Shaping a minibinder for a thioredoxin domain-containing protein

The target is a thioredoxin domain-containing protein: MKTDRRRMLKAGGFALALTGLGLAGHLKARDSYGAMPSLAGASQWLNSPPLDAPGLKGKVVLVDFWTWDCINCRRSLPHVNDWARRYADQGLVVVGVHTPEFDYEHDVATLRDKVARLGIGYPVAVDNDYKVWNAWGNQFWPAHYFVDRKGQVRHVHFGEGDYGGQEQVIQALLDEKG

The starting design is an 89-residue minibinder: MSDKKAKEALELLEELAENVDSMSVEEVIEALEKIREKLEEAENPEEYAQIIVNIAIHVDALKEQGFEVVSRGQLRKFIKSLIKKLKKA

Here is the predicted structure of the unmutated complex.
């Protein structure tokens, strides 16, 4: 088992544009990867009733794909917990999506215990059937998707690290008018 | 899928799936960007918007850390998922 499966760099030098129409309509010009995909299909939710994209409009959202035995996810969690607490009053919502890598990570009783022991107070979608993972096209643990108040994915960070840069993204999105 | 550009993208994806294990990171990036370009030039590119976004995210990850972040095995799974999605479009 590889505990350090993903090492991610900041996507800061490359912006995506909505495409298809050819010309100067670059990702850089729009600074958006597009509308956030669905959060539907989680088998259950911890710490919250189910959340969806319409209910999150007006909030800045950090979607954190993780699994409890992922070392890089664990290293990121103190930062994510800190952001969730410090920026809540300004409109940040963190949504953890727990998507198992290994069979034992499907065990919801253990997940509840890990969530409590790791100090996770924000909503967690239990994605045992990979429906959220697949809707987002995610391939990495951890993966952080940063969604603006209009529901657009504006930044993606794979793996641990660059927490100063990620926090700057949160602050910039919170400063935008919704 | 009746779009000529989308069929060309599908052919490139299938070729990439077969060859990714022997390609350099630069060759994979070039292939993915060519596939994205074909889909952007399609008659109805909005039908492929999620595929185009996912390609762009993976290209960005490859440019930044190469195969340490996006292994050839993970790339093959990703490419096969795109092939499946594109055949359904």

All structures here are computed, as are the effects judged from their interfaces; nothing is measured.

What happens when the binder takes Asp60Tyr and Gln65Gly, both in helix 3? The pair is predicted to weaken binding. One swap trades a charge for a ring, and the other brings in a residue that tends to loosen helices. Neither design can be placed reliably on the target, so contacts offer no explanation. The start remains the parent sequence, the best design so far, from which each mutant is made.

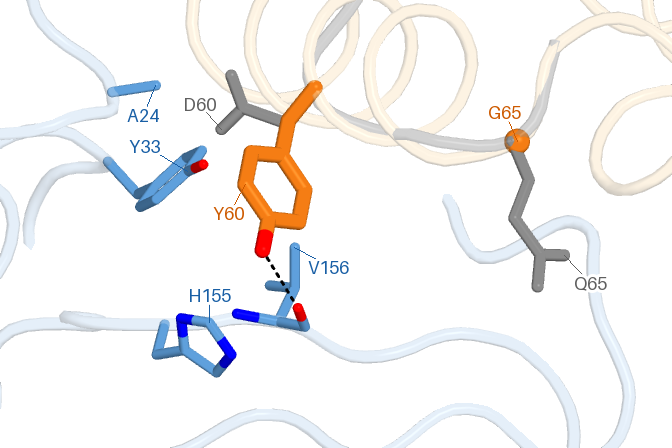
Asp60Tyr and Gln65Gly, with the old binder overlaid on the new pose, old side chains in gray, new ones in orange, and target Ala24, Tyr33, His155 and Val156 in blue. Here and below, any dashes link polar atoms that lie close in one sampled model; the discussion ignores those that don't recur across predictions.

How about Glu40Tyr in helix 2, with Val70Asn in the loop after helix 3? This mutant is inferior by the score and is dropped. An acid becomes aromatic and a nonpolar loop residue becomes polar, but the binder's position stays too uncertain to blame either swap.

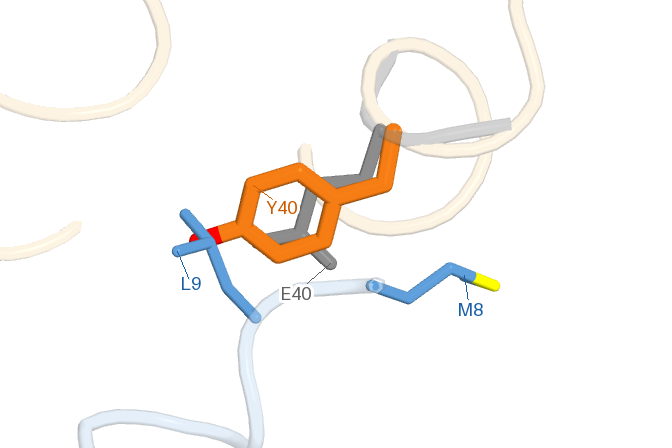
Glu40Tyr near target Met8 and Leu9, with the old binder superimposed on the new pose.

What do Glu40Lys and Gln65Met do together? They are computed to be unfavorable. Reversing a charge on helix 2 and making helix 3 greasier still yields no trustworthy pose to interpret, and the parent sequence stands.

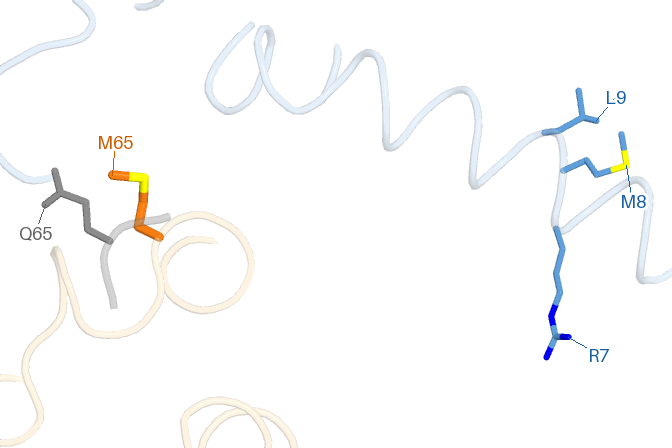
Gln65Met with target Arg7, Met8 and Leu9.

What comes of pairing Val70Tyr in the loop with Phe78Leu in helix 4? The mutant is predicted to bind far better, and both swaps are kept. The binder now has a defined pose, with its Tyr70 against target Phe140 and Phe158 and its Leu78 against target Gln139. Tyrosine offers those target rings a broader surface than valine could, while leucine may fit beside the glutamine more easily than a rigid ring. Because the swaps arrive together, neither can claim the gain alone.

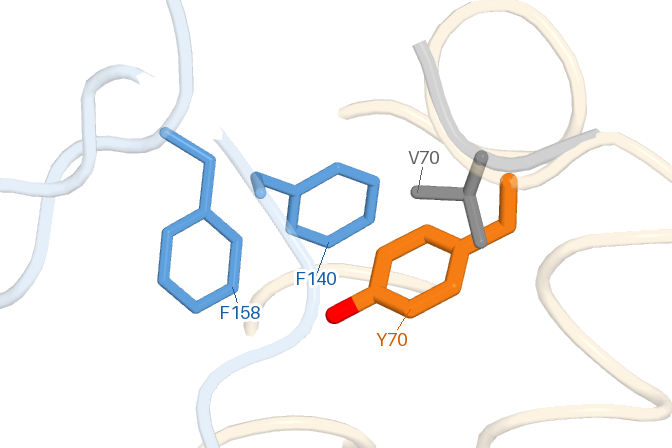
Val70Tyr beside target Phe140 and Phe158.

How does the new parent sequence respond to Asn54Leu in helix 3 plus Leu78His? The combination is predicted to destabilize the complex severely, and it is discarded. Binder Asn54 had only grazed target Ala135, Trp136 and Gly137, while Leu78 rested on target Gln139; the mutant has no dependable pose at all. Position 54 may need a polar group, position 78 a nonpolar one, or both.

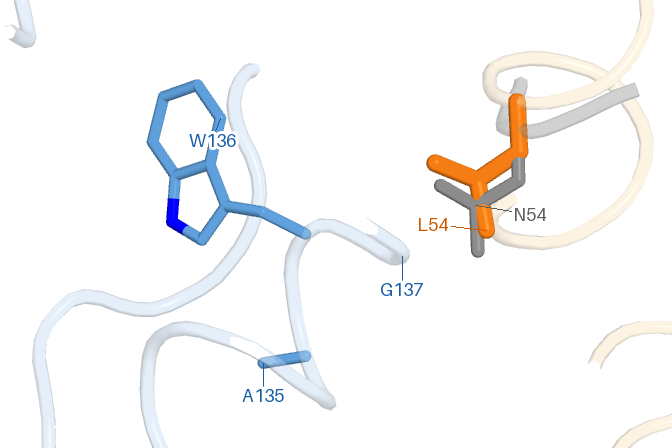
Asn54Leu with target Ala135, Trp136 and Gly137.

Does Ser22Glu, in helix 1, make a difference? Predicted binding is essentially unchanged. Neither serine nor the longer, charged glutamate keeps up any contact with the target, which probably explains the indifference. The parent sequence retains Ser22.

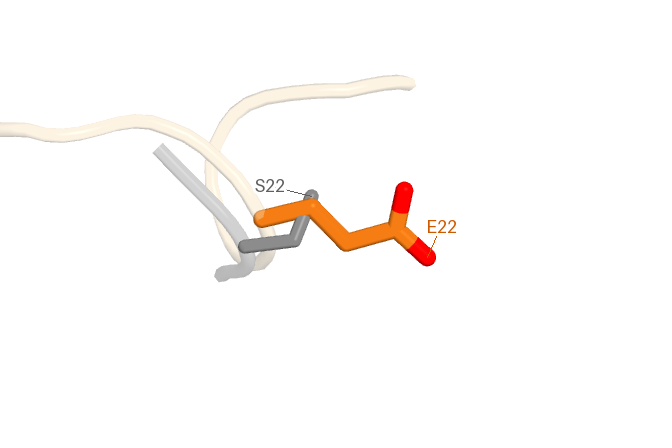
Ser22Glu, with no target residue near enough to draw.

What does Val53Met do in helix 3? It is predicted to strengthen binding greatly, and it is carried forward. Valine lay against target Tyr33 and Gly34. As the pose shifts, methionine keeps Tyr33 and reaches target Pro37 and Val153. Its longer, flexible side chain seems to fill a hydrophobic patch that the short, branched valine cannot span.

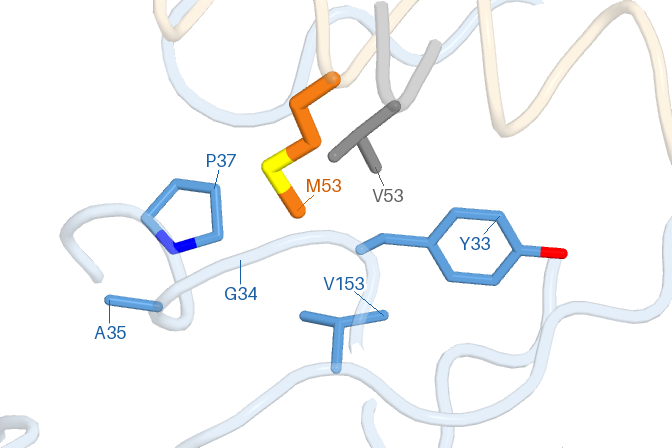
Val53Met among target Tyr33, Gly34, Ala35, Pro37 and Val153.

And Gln65Asp, farther along the same helix? By the score it is about level with the parent sequence, so it is not adopted. Glutamine leaned on target Phe158 and hydrogen-bonded to its backbone, whereas the shorter aspartate, in a shifted pose, only brushes target Lys2. Either the glutamine's contacts are worth little or the shift makes up for them.

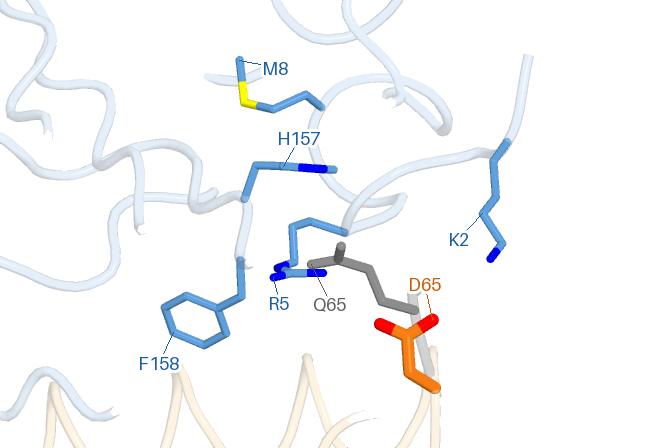
Gln65Asp with target Lys2, Arg5, Met8, His157 and Phe158.

What is the effect of Val69Leu in the binder's loop? This swap is computed to be favorable and joins the parent sequence. Valine touched target Phe140, while leucine, a carbon longer, lies against both Phe140 and Phe158. The pose moves and binder Asp60 loses its salt bridge to target Arg30, so the added hydrophobic packing appears to outweigh that loss.

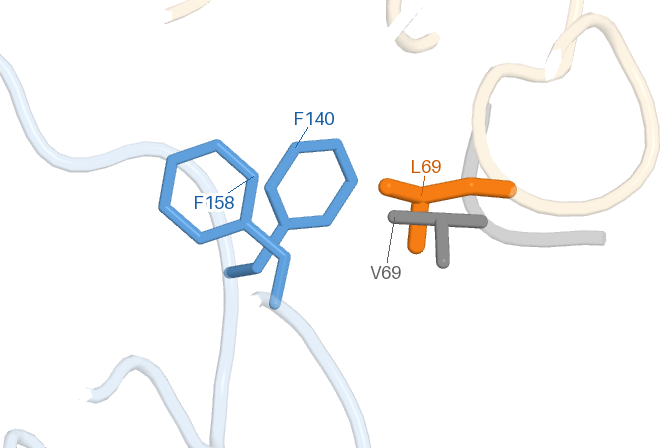
Val69Leu next to target Phe140 and Phe158.

What if Ala56Trp puts a large ring on helix 3? The complex is predicted to be about as stable as before. Alanine already meets target Tyr33, and tryptophan keeps that contact while adding target Ser32. There seems to be room for bulk, but a small polar serine may offer the ring little to bury. Ala56 stays.

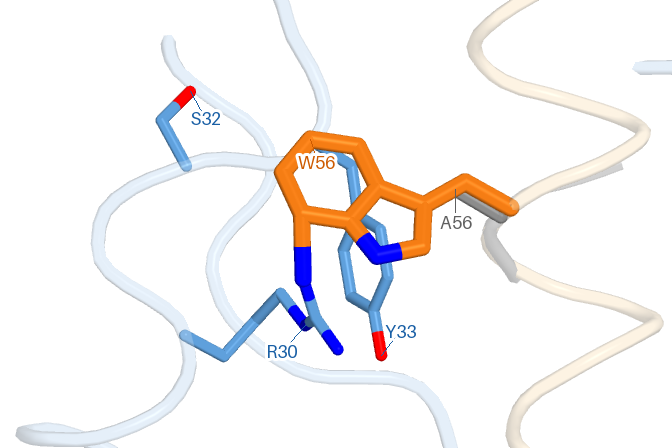
Ala56Trp with target Arg30, Ser32 and Tyr33.

How do Met53Leu and Asp60Trp fare together on helix 3? The mutant is predicted to bind worse and is set aside. Leucine keeps methionine's contacts with target Tyr33, Pro37 and Val153 and adds Gly34. Tryptophan spreads over target Tyr33, His155 and Val156, but gives up aspartate's hydrogen bond to Tyr33. That loss is a plausible cause, although the pairing hides what leucine contributes.

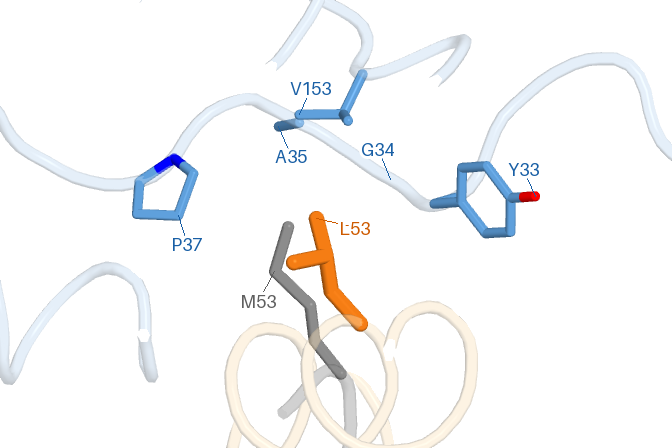
Met53Leu among target Tyr33, Gly34, Ala35, Pro37 and Val153.

What does a charge on helix 3 bring, in the form of Ala61Glu? It is computed to be roughly neutral, and Ala61 remains. Glutamate preserves alanine's contact with target Phe158 and, as the pose shifts, forms a salt bridge to target Arg6. Such a bridge may only just repay the cost of stripping water from the charges and restraining flexible side chains.

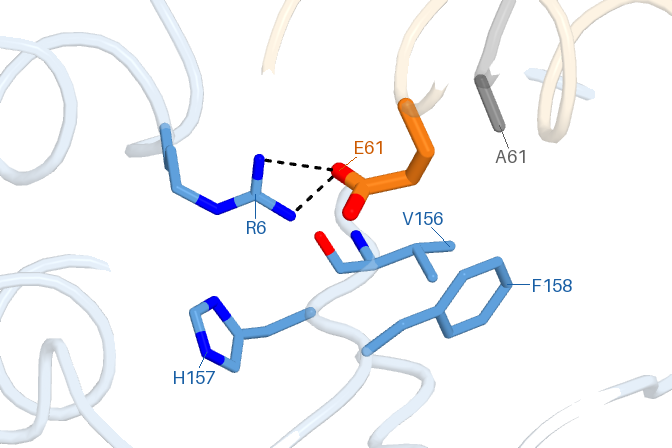
Ala61Glu with target Arg6, Val156, His157 and Phe158.

How does Met53Tyr compare with the parent sequence? It is inferior by the score, so methionine stays. Tyrosine meets the same target residues, Tyr33, Pro37 and Val153, and binder Gln50 even gains a hydrogen bond to the backbone of target Ala135. The contacts do not explain the decline. Perhaps a rigid ring with a polar tip fits this patch less comfortably than a pliable nonpolar chain.

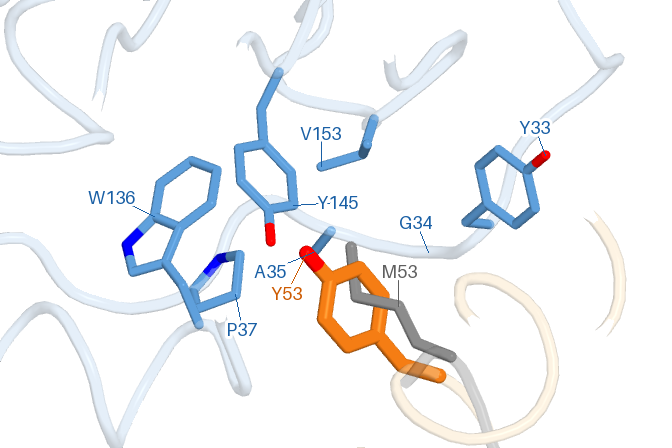
Met53Tyr with target residues including Tyr33, Pro37, Trp136, Tyr145 and Val153.

What follows from Asp60Val alone? The swap is predicted to weaken binding sharply and is rejected. Aspartate both rests against target Tyr33 and hydrogen-bonds to it, while valine keeps only the packing. The missing bond is the likely cost, and valine's branching close to the backbone, which suits helices poorly, may add to it.

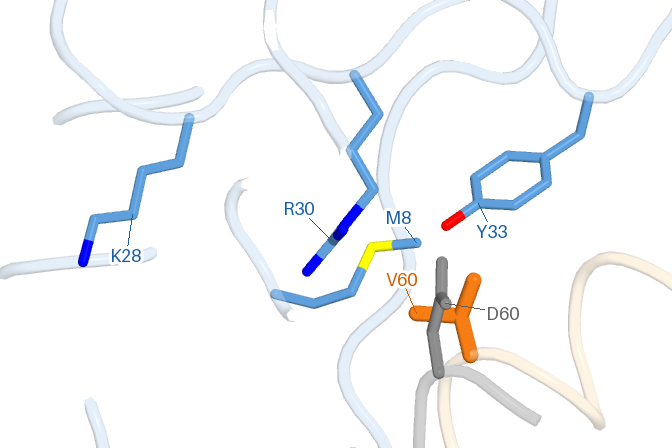
Asp60Val with target Met8, Lys28, Arg30 and Tyr33.

And Asp60Leu at the same position? It too is predicted to bind far worse, leaving Asp60 in place. Leucine touches target Tyr33 and Val156 but cannot form the hydrogen bond. Since leucine is comfortable in helices, poor helix formation cannot be the shared explanation. Tryptophan, valine and leucine all remove the carboxylate, which suggests that extra packing is no substitute for its polar interactions.

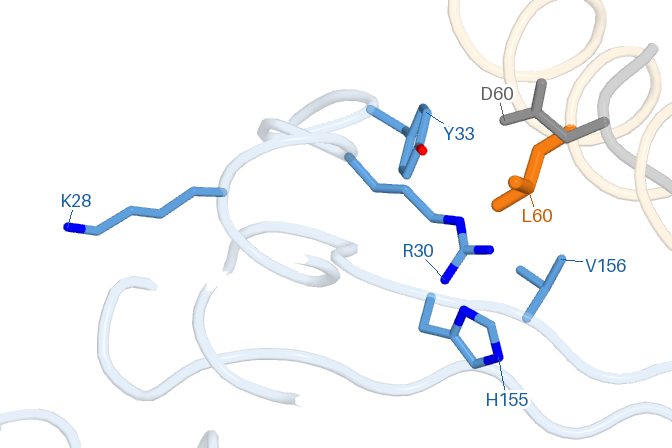
Asp60Leu with target Lys28, Arg30, Tyr33, His155 and Val156.

What do Glu64Lys and Gln65Tyr do toward the end of helix 3? Together they are predicted to stabilize the complex, and both are kept. Glutamate had no lasting target contact, whereas Lys64 lies along target Phe14 and hydrogen-bonds to its backbone, a role suited to a long carbon chain tipped with an amine. Gln65 only skimmed target Phe158 in this parent sequence, while Tyr65 settles on target Ala11 and Gly12, small residues that let a ring approach closely. The pose also shifts: binder Asn54 gains a hydrogen bond to the backbone of target Trp136, and binder Asp60 recovers its salt bridge to target Arg30. The gain cannot be assigned to either swap alone.

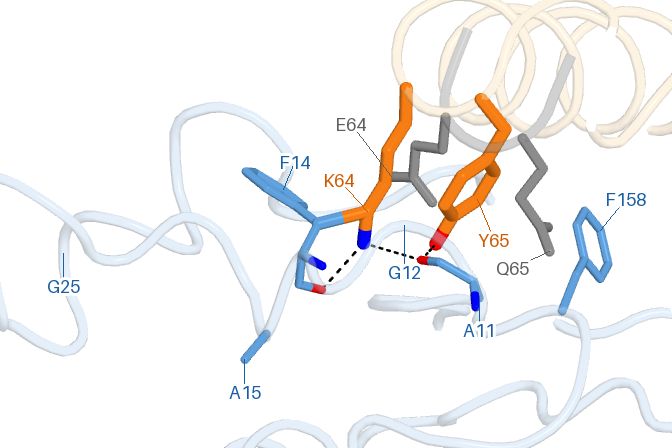
Glu64Lys and Gln65Tyr with target Ala11, Gly12, Phe14, Ala15, Gly25 and Phe158.

That mutant is the best design overall, with a confidently modelled interface, and is predicted to bind far better than the start. It carries Val53Met, Glu64Lys, Gln65Tyr, Val69Leu, Val70Tyr and Phe78Leu.

Its sequence is: MSDKKAKEALELLEELAENVDSMSVEEVIEALEKIREKLEEAENPEEYAQIIMNIAIHVDALKKYGFELYSRGQLRKLIKSLIKKLKKA

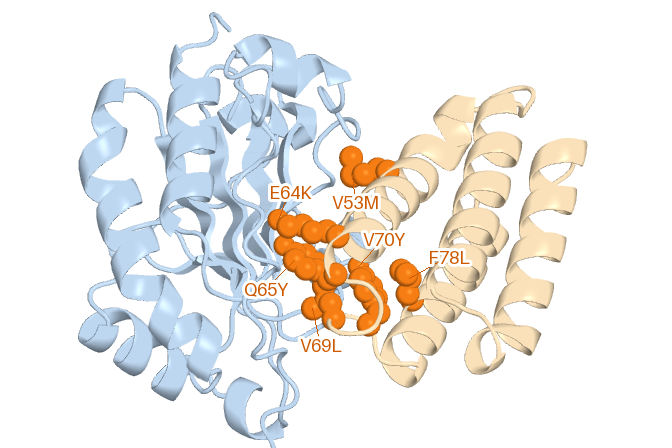
The whole final complex, with the target in pale blue, the binder in pale orange and the side chains that differ from the start as orange spheres.

So what does this target want from a binder? The predictions favor a hydrophobic face built from helix 3 and the loop after it. At binder position 53 they prefer flexible methionine, which reaches target Tyr33, Pro37 and Val153, over valine or tyrosine. Binder Ile57, never varied, sits against target Tyr33, Tyr145, Val156 and Phe158, and alanine is enough at 56 and 61. In the loop, leucine at 69 covers target Phe140 and Phe158. Binder Tyr70 on target Phe140 and binder Leu78 on target Gln139 are favored as a pair, as are Lys64 and Tyr65 against the target loop from Ala11 to Phe14.

The predictions also favor polar anchors around that face, above all binder Asp60, which engages target Tyr33 and Arg30. Binder Asn54, His58 and Lys85 hydrogen-bond to the target backbone at Trp136, Gly137 and Asn134 respectively, though none is tested alone. The changes to avoid include a hydrophobic residue at 60 and the combination of Asn54Leu with Leu78His. Extra bulk at 56 or a salt bridge from 61 brings no predicted gain, so an added contact is not in itself a reason to keep a swap.